User: The target is methylated-DNA--[protein]-cysteine S-methyltransferase from Lactobacillus.

Target sequence: MMLRGGEAGLVSAEFVAEAEGAASSNRQRDLPRPLKEATAWLEAYFEGRELQRPKLHASGTAFQIAVWDQLLQVPYGQTVTYQDLADRLHTAPRAIGGAVGRNPLALFIPCHRVVGSRGQLTGYAWGLERKQWLLDHERSALVIL

Starting antibody Fv, numbered sequentially along each chain: VH: EVQLVESGGGLVQPGGSLRLSCAASGFTIKDYGMHWVRQAPGKGLEWVASIALRRGKTSYADSVKGRFTISADTSKNTAYLQMNSLRAEDTAVYYCARVTAYGMDYWGQGTLVTVSS VL: DIQMTQSPSSLSASVGDRVTITCRASQSISSNLAWYQQKPGKAPKLLIYSASSLRSGVPSRFSGSRSGTDFTLTISSLQPEDFATYYCQQNYDLPLTFGQGTKVEIK

Predicted starting complex, target first:
């Protein structure tokens, strides 16, 4: 995973090819506090442990930010539907899908936790196989840890 | 350095009780799953019980449910397994393990419990 | 309960041989499978997690793979220190369950 940010907070988080991640591993030294906290949070996340979320600084339209704020309320191991979010924000599920797909902060803003009304995985910016894996991971971690 | 040290094993008669301890160092048990796994002599591994301290959840294998109780004292960084109504089939080496989504990444050395007349 | 069927129960091989151990889950467990090595009189040690990821400090001759519910541990060139019993374990759901083990003996 590639992380970018500074003293104001974490700006982006993306899934990358493992080779790119390995090449950037030396950037952990002398990192701003939000990046150090984000790295620790990611290690804990994949171990199934929950840490306090680091400071986030995502940029977007007012609507996108409203959608992402709702996503931040979705608990680990749970999901919401596009319709649920559309109802909360007085809009249509298609508009929710657009904002969800523009999430700059994979995992930290949990857009993988948004599903169709029948549990279908419809889309994910980093692929449906990864979305399914993340949902399975969170459900398993709740049971085991 | 992560370490887990079990203690409290021994010889006990059927129907008896023992309390096992798992003293942890090098990490805080509150941040992990703490599990007990047993191995009967010459046999495979069997999961026994778990405690998830952050979620306040305990779980037990059907074979021990109602007889064994897992607990922890975070101030001593120690997990416990209270074993009551012991049976001959409970004879095993008991391991404690730290568990993450990756599996049981650190194990103690084991403590032997022998249930025999 | 998720059953883990491990094979073979034992094998004998020479130093330098390629060794393959298999494990089948009774249902989908995603990639939530770990491989452990246990030497006589000692606790198990985690070798491989998430089906194919090598734990830090584990020699690169060990590898794991997944095909559906079938999982494989491979030792590409067996060494004398690899004499041990190997266990798979699903780390997907409670109760956590192990394969019955594979004893690897060096000729």
């Amino acid at each position: 995973m590639m992380l970018r940010g500074g003293e104001a907070g974490l700006v982006s988080a993306e899934f990358v090819a493992e080779a790119e991640g390995a090449a950037s591993s030396n950037r952990q030294r002398d990192l701003p506090r939000p990046l150090k906290e984000a790295t620790a949070w990611l290690e804990a996340y994949f171990e199934g442990r929950e840490l306090q979320r680091p400071k986030l600084h995502a940029s977007g339209t007012a609507f996108q930010i409203a959608v992402w704020d709702q996503l931040l309320q979705v608990p680990y191991g749970q999901t919401v539907t596009y319709q649920d979010l559309a109802d909360r924000l007085h809009t249509a599920p298609r508009a929710i899908g657009g904002a969800v797909g523009r999430n700059p902060l994979a995992l930290f803003i949990p857009c993988h936790r948004v599903v169709g009304s029948r549990g279908q995985l419809t889309g994910y910016a980093w692929g449906l196989e990864r979305k399914q894996w993340l949902l399975d991971h969170e459900r398993s971690a709740l049971v085991i840890l | 350095e992560v370490q887990l040290v079990e203690s409290g094993g021994g010889l006990v008669q059927p129907g008896g009780s023992l309390r096992l301890s798992c003293a942890a160092s090098g990490f805080t048990i509150k941040d992990y799953g703490m599990h007990w796994v047993r191995q009967a002599p010459g046999k495979g591994l069997e999961w026994v019980a778990s405690i998830a301290l952050r979620r306040g959840k305990t779980s037990y294998a059907d074979s021990v449910k109602g007889r064994f109780t897992i607990s922890a004292d975070t101030s001593k960084n120690t997990a416990y397994l209270q074993m009551n109504s012991l049976r001959a089939e409970d004879t095993a080496v008991y391991y404690c393990a730290r568990v993450t989504a990756y599996g049981m990444d650190y194990w103690g050395q084991g403590t032997l419990v022998t249930v025999s007349s | 309960d998720i059953q883990m069927t491990q094979s073979p129960s034992s094998l004998s091989a020479s130093v330098g041989d390629r060794v393959t151990i298999t494990c089948r889950a009774s249902q989908s467990i995603s990639s939530n499978l770990a491989w452990y090595q246990q030497k006589p009189g000692k606790a198990p040690k985690l070798l491989i997690y998430s089906a194919s990821s090598l734990r830090s400090g584990v020699p690169s001759r060990f590898s794991g793979s997944r095909s559906g519910t079938d999982f494989t541990l491979t030792i590409s060139s067996l060494q004398p220190e690899d004499f041990a019993t190997y266990y798979c374990q699903q780390n997907y759901d409670l109760p956590l369950t192990f394969g019955q083990g594979t004893k690897v003996e060096i000729k």

Reply: Every structure and outcome here comes from computation, not measurement.

User: In the first round, does light Leu94Gly compromise predicted binding?

Reply: Yes, severely, so the starting design remains the current lead. Light Leu94 in CDR-L3 rests against target Val143, and with glycine no reliable complex emerges. That hydrophobic contact probably helps anchor the antibody.

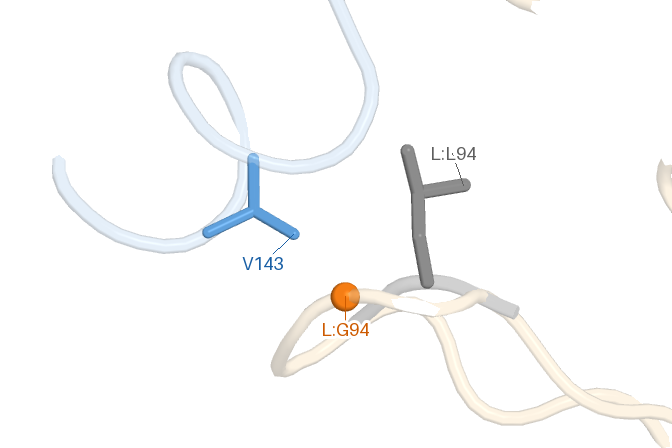
Light Leu94Gly beside target Val143, with old side chains gray, new ones orange and target residues blue. Only one of the repeated predictions is pictured each time, with dashes for its possible hydrogen bonds; the text counts only contacts that most of the models share.

User: Does light Ser31Ile help or hurt?

Reply: It is predicted to help, and becomes the current lead. This CDR-L1 serine has no consistent contact, whereas isoleucine lies against target Trp133, plausibly suiting its broad aromatic face. Heavy Arg54 also gains a salt bridge to target Glu50.

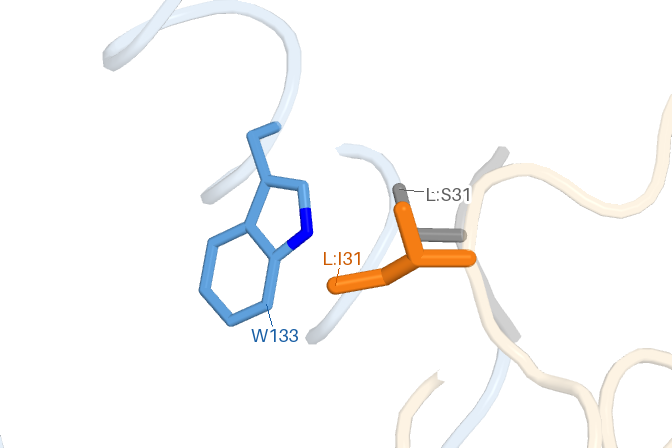
Light Ser31Ile beside target Trp133.

User: If the current lead acquires heavy Arg54Lys/Val99Ala/Tyr102Leu and light Asn91Leu, which way does binding move?

Reply: Upward in the prediction, and all four carry forward. Light Leu91 nestles against target Ile144, which asparagine only grazes. Heavy Leu102 keeps target Glu47 but loses Phe46, heavy Lys54 gives up the salt bridge, and heavy position 99 stays marginal. Better hydrophobic packing may outweigh the losses, but no mutation can be credited individually.

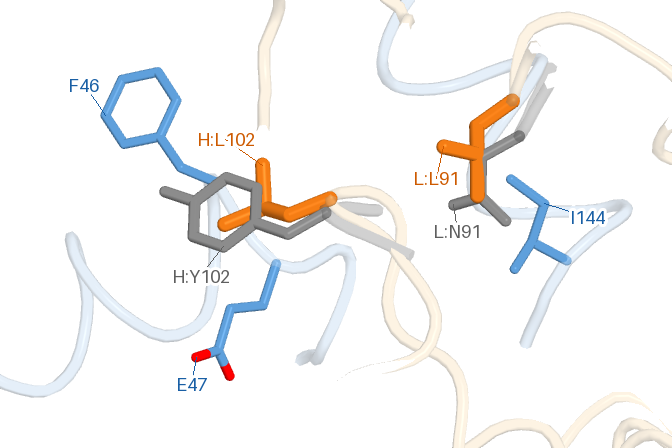
Heavy Tyr102Leu and light Asn91Leu with target Phe46, Glu47 and Ile144.

User: Would heavy Gly33Ser make binding worse or better?

Reply: Worse, as modelled, so glycine stays. Serine adds a hydrogen bond to the target's Ile144 backbone and touches Leu145, but heavy His35 loses its own bond and packing with Ile144. The new side chain seems to displace a more useful neighbor.

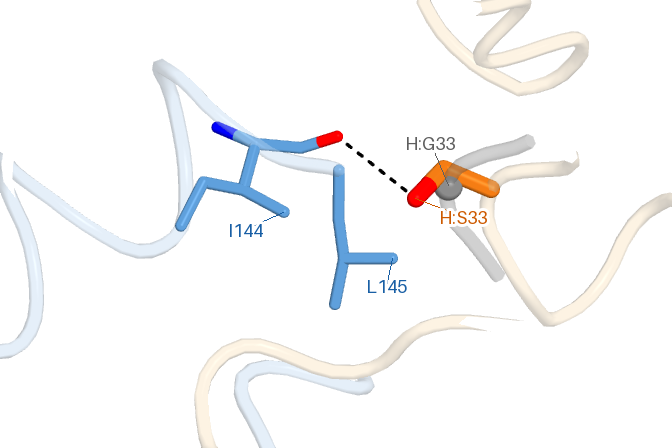
Heavy Gly33Ser beside target Ile144 and Leu145.

User: What's the verdict on heavy Tyr32Gly/Gly33Asn/Lys57Gln with light Ser30Asn?

Reply: Unfavorable: much weaker predicted binding, so the set is dropped. No dependable structure forms. The mutations remove heavy Tyr32's ring from target Arg49 and replace the light serine bonded to target Trp133, but their effects cannot be separated.

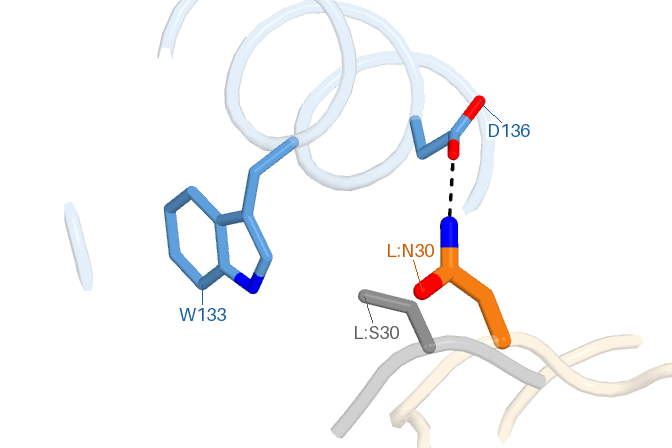
Light Ser30Asn near target Trp133 and Asp136.

User: Does heavy Arg55Trp/Lys57Val/Ala101Val with light Tyr92Gln compromise binding?

Reply: Yes, the prediction falls sharply, and the current lead stands. The complex becomes uncertain. Tryptophan cannot reproduce heavy Arg55's salt bridge to target Glu50, and glutamine lacks the ring that light Tyr92 lays against target Asp136 and Arg139. Either could contribute.

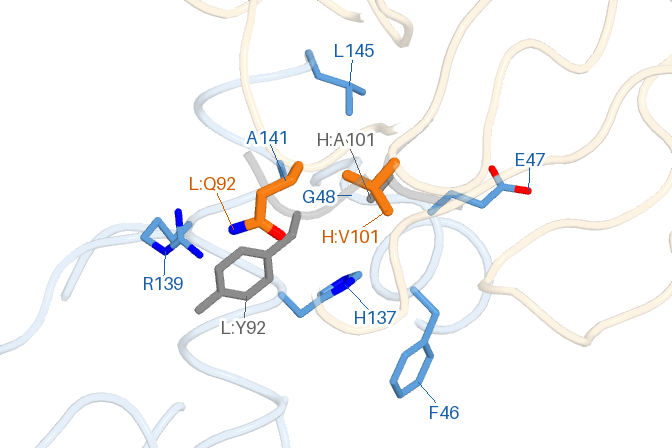
Heavy Ala101Val and light Tyr92Gln near target Glu47, Arg139 and Ala141.

User: Does heavy Tyr32Leu/Lys57Phe/Leu102Gln help or hurt?

Reply: It hurts badly in the model and is discarded. With no trustworthy placement, the cause is unclear. Heavy position 32 again loses its ring beside target Arg49, while heavy position 102 turns polar beside target Glu47.

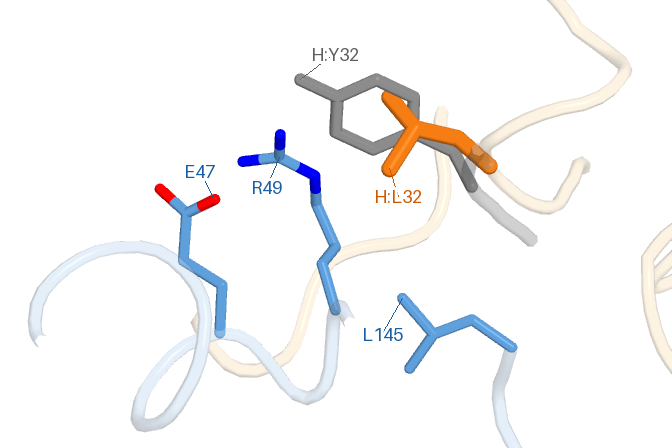
Heavy Tyr32Leu, overlaid on the earlier design's pose, near target Glu47, Arg49 and Leu145.

User: Where would binding go with heavy Gly33Leu/Ala52Leu/Arg55Gln and light Leu94Phe?

Reply: Far downward, by prediction, leaving the current lead unchanged. No convincing complex appears. Leucines may crowd target Leu145 where heavy Gly33 and Ala52 leave room. Heavy position 55 also loses its charge, and light position 94 grows beside target Val143.

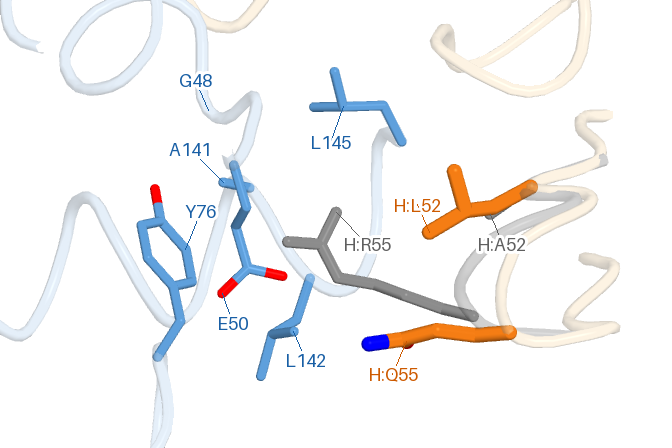
Heavy Arg55Gln/Ala52Leu, overlaid on the earlier design's pose, near target Glu50, Leu142 and Leu145.

User: Would heavy Gly33Asn/Ala101Leu with light Leu91Trp/Tyr92His be worse or better?

Reply: Much worse, computationally, and none is kept. The binding arrangement is unresolved. Heavy Ala101 sits against target Ala141 and light Leu91 against target Ile144, so larger replacements might not fit, though that is only an inference.

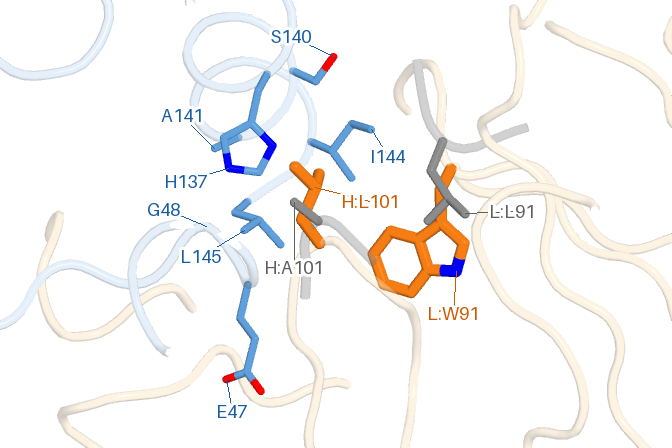
Heavy Ala101Leu and light Leu91Trp near target Glu47, Ala141 and Ile144.

User: What's the verdict on heavy Met34Ile/Thr58Ile with light Ser30Asn?

Reply: Favorable: stronger predicted binding, making this the current lead. Light Asn30 trades serine's hydrogen bond to target Trp133 for packing. Neither heavy position has a stable target contact, yet heavy Arg55 now reaches target Tyr76 and heavy Lys57 reaches target Val143. The isoleucines may act indirectly, but credit belongs to the set.

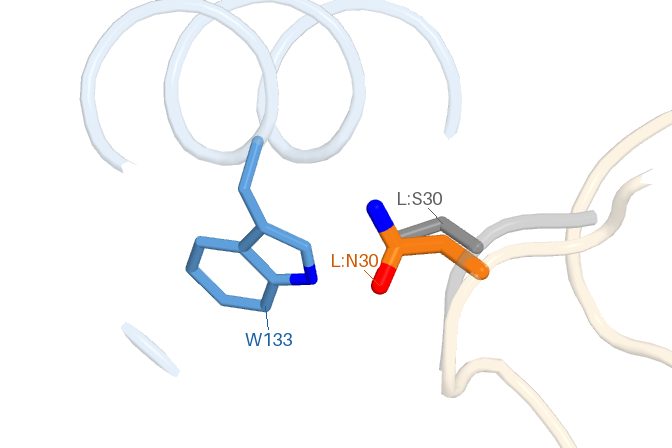
Light Ser30Asn beside target Trp133.

User: Does heavy Arg55Leu compromise binding?

Reply: Yes, the predicted loss is large, so arginine stays. From CDR-H2 it pairs with target Glu50, hydrogen-bonds to the backbones of Gly48, Ala141 and Leu145, and lies against Tyr76, Leu142 and Leu145. Leucine retains only Leu142. The site appears to need arginine's reach, charge and hydrogen-bond donors.

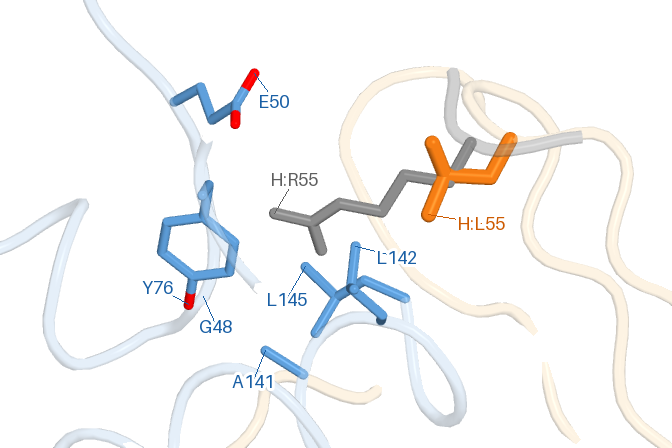
Heavy Arg55Leu among target Gly48, Glu50, Tyr76, Ala141, Leu142 and Leu145.

User: Does light Asn30Lys help or hurt?

Reply: It is expected to hurt, and is not adopted. Lysine leaves target Trp133 for Asp136 without forming a salt bridge, while light Tyr92 loses its contact with that aspartate. A nearby opposite charge apparently does not repay the lost packing.

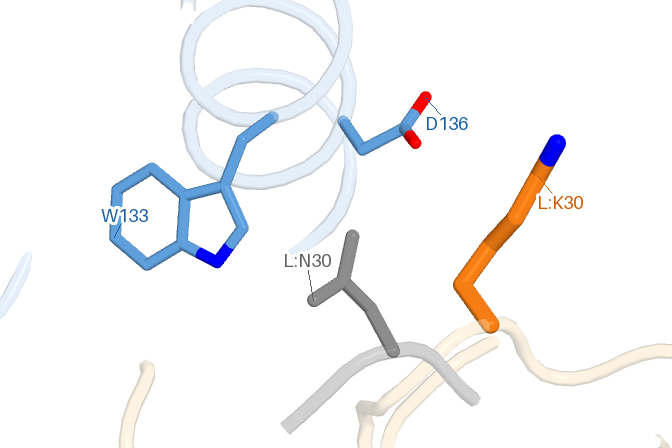
Light Asn30Lys beside target Trp133 and Asp136.

User: Which way would light Leu96Arg move binding?

Reply: Steeply downward in the model, so leucine stays. Arginine still touches target Ile144 and adds a hydrogen bond to its backbone, but heavy His35 loses its hold there. A long, charged side chain probably disrupts this largely hydrophobic spot.

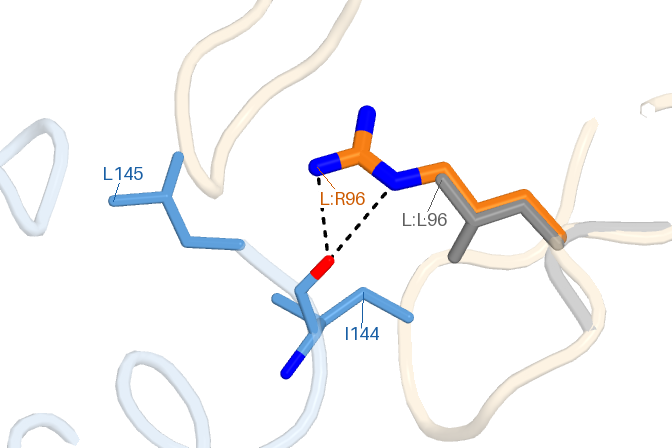
Light Leu96Arg near target Ile144 and Leu145, with the old binder overlaid on the new pose.

User: Would heavy His35Leu/Ala101Tyr with light Leu91Asp be worse or better?

Reply: Far worse, as computed, and the current lead holds. No credible complex remains. The set removes the histidine bonded to target Ile144, puts a charge beside that residue and adds bulk near target Ala141. Any of these could be responsible.

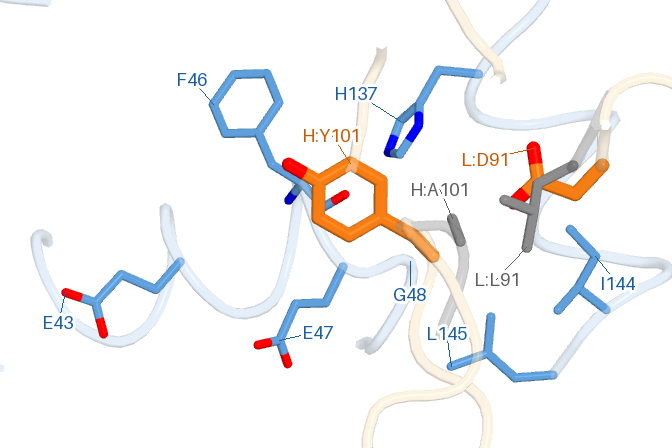
Heavy Ala101Tyr and light Leu91Asp, overlaid on the earlier design's pose, near target Glu47, His137 and Ile144.

User: What's the verdict on heavy Tyr32His/Leu102Gly with light Asn32Gln/Tyr92Trp?

Reply: Unfavorable: weaker predicted binding, so these are set aside. Heavy His32 adds a hydrogen bond to target Arg49, and both new light residues press against target Ser140. However, heavy Gly102 loses target Phe46 and Glu47, and heavy His35 releases target Ile144. Those losses may outweigh the gains.

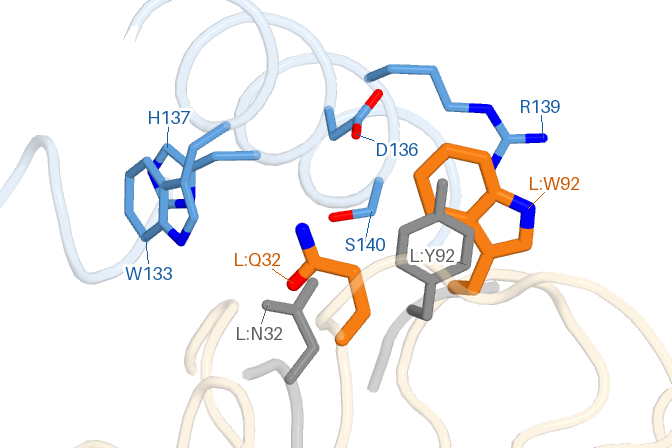
Light Tyr92Trp/Asn32Gln near target Asp136, Arg139 and Ser140.

User: Does light Asn32Met compromise binding?

Reply: No, it is a predicted improvement and becomes the current lead. Asparagine only brushes target Trp133 and Ser140, while methionine settles against Asp136 and His137, and light Asn30 gains a hydrogen bond to target Asp136. The longer, flexible side chain probably fits this helix surface better.

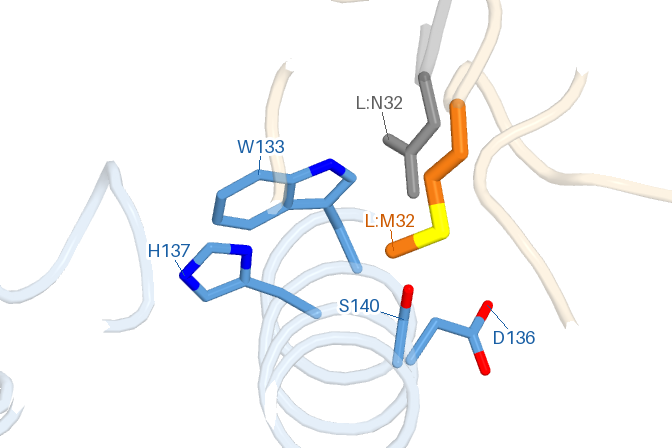
Light Asn32Met near target Trp133, Asp136, His137 and Ser140.

User: Does heavy His35Met help or hurt?

Reply: The prediction says it hurts, so histidine stays. Methionine cannot donate the hydrogen bond to the target's Ile144 backbone and makes only glancing contact. Heavy Arg55 also loses several contacts, suggesting that histidine helps position the target's tail.

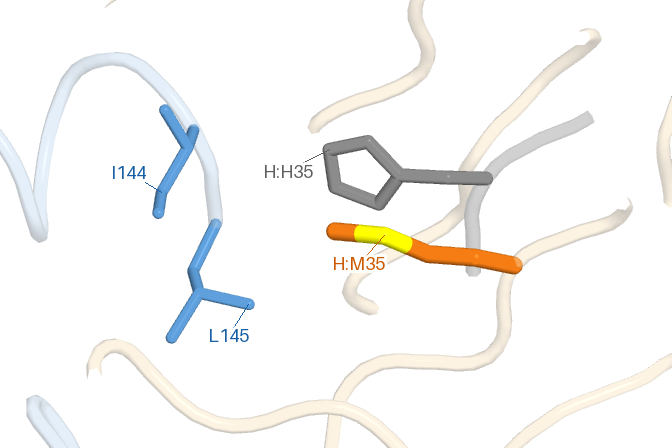
Heavy His35Met beside target Ile144 and Leu145.

User: Which design is best overall?

Reply: The current lead, with heavy Met34Ile/Arg54Lys/Thr58Ile/Val99Ala/Tyr102Leu and light Ser30Asn/Ser31Ile/Asn32Met/Asn91Leu. Its interface is confidently modelled, and its predicted binding far exceeds the start's.

Final sequence: VH: EVQLVESGGGLVQPGGSLRLSCAASGFTIKDYGIHWVRQAPGKGLEWVASIALKRGKISYADSVKGRFTISADTSKNTAYLQMNSLRAEDTAVYYCARATALGMDYWGQGTLVTVSS VL: DIQMTQSPSSLSASVGDRVTITCRASQSINIMLAWYQQKPGKAPKLLIYSASSLRSGVPSRFSGSRSGTDFTLTISSLQPEDFATYYCQQLYDLPLTFGQGTKVEIK

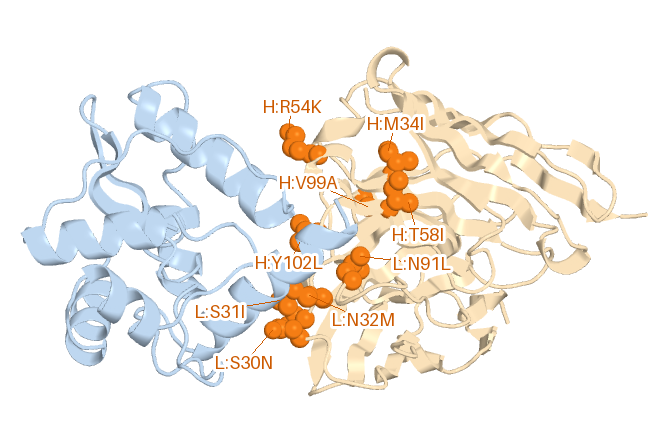
The whole final complex, with the target pale blue, the binder pale orange and side chains differing from the start as orange spheres.

User: What does this target want from a binder?

Reply: The predictions favor a close grip on its hydrophobic C-terminus. Light Leu94 covers target Val143, light Leu91 and Leu96 flank target Ile144, and heavy His35 bonds to that residue's backbone. Heavy Arg55 ties this end to target Glu50. Along the target helix, they favor nonpolar light Ile31 against Trp133 and light Met32 against Asp136 and His137, with asparagine preferred over lysine at light position 30.

The modelled interface also uses heavy Tyr32 at target Arg49, heavy Ala101's backbone at target Glu47, and light Tyr92 and Asp93 at target Arg139, though none is tested alone.

The predictions argue against stripping side chains from these hydrophobic contacts, placing charge beside target Ile144, replacing heavy Arg55 or enlarging heavy Gly33. They also disfavor new hydrogen bonds that cost heavy His35 its hold on the target.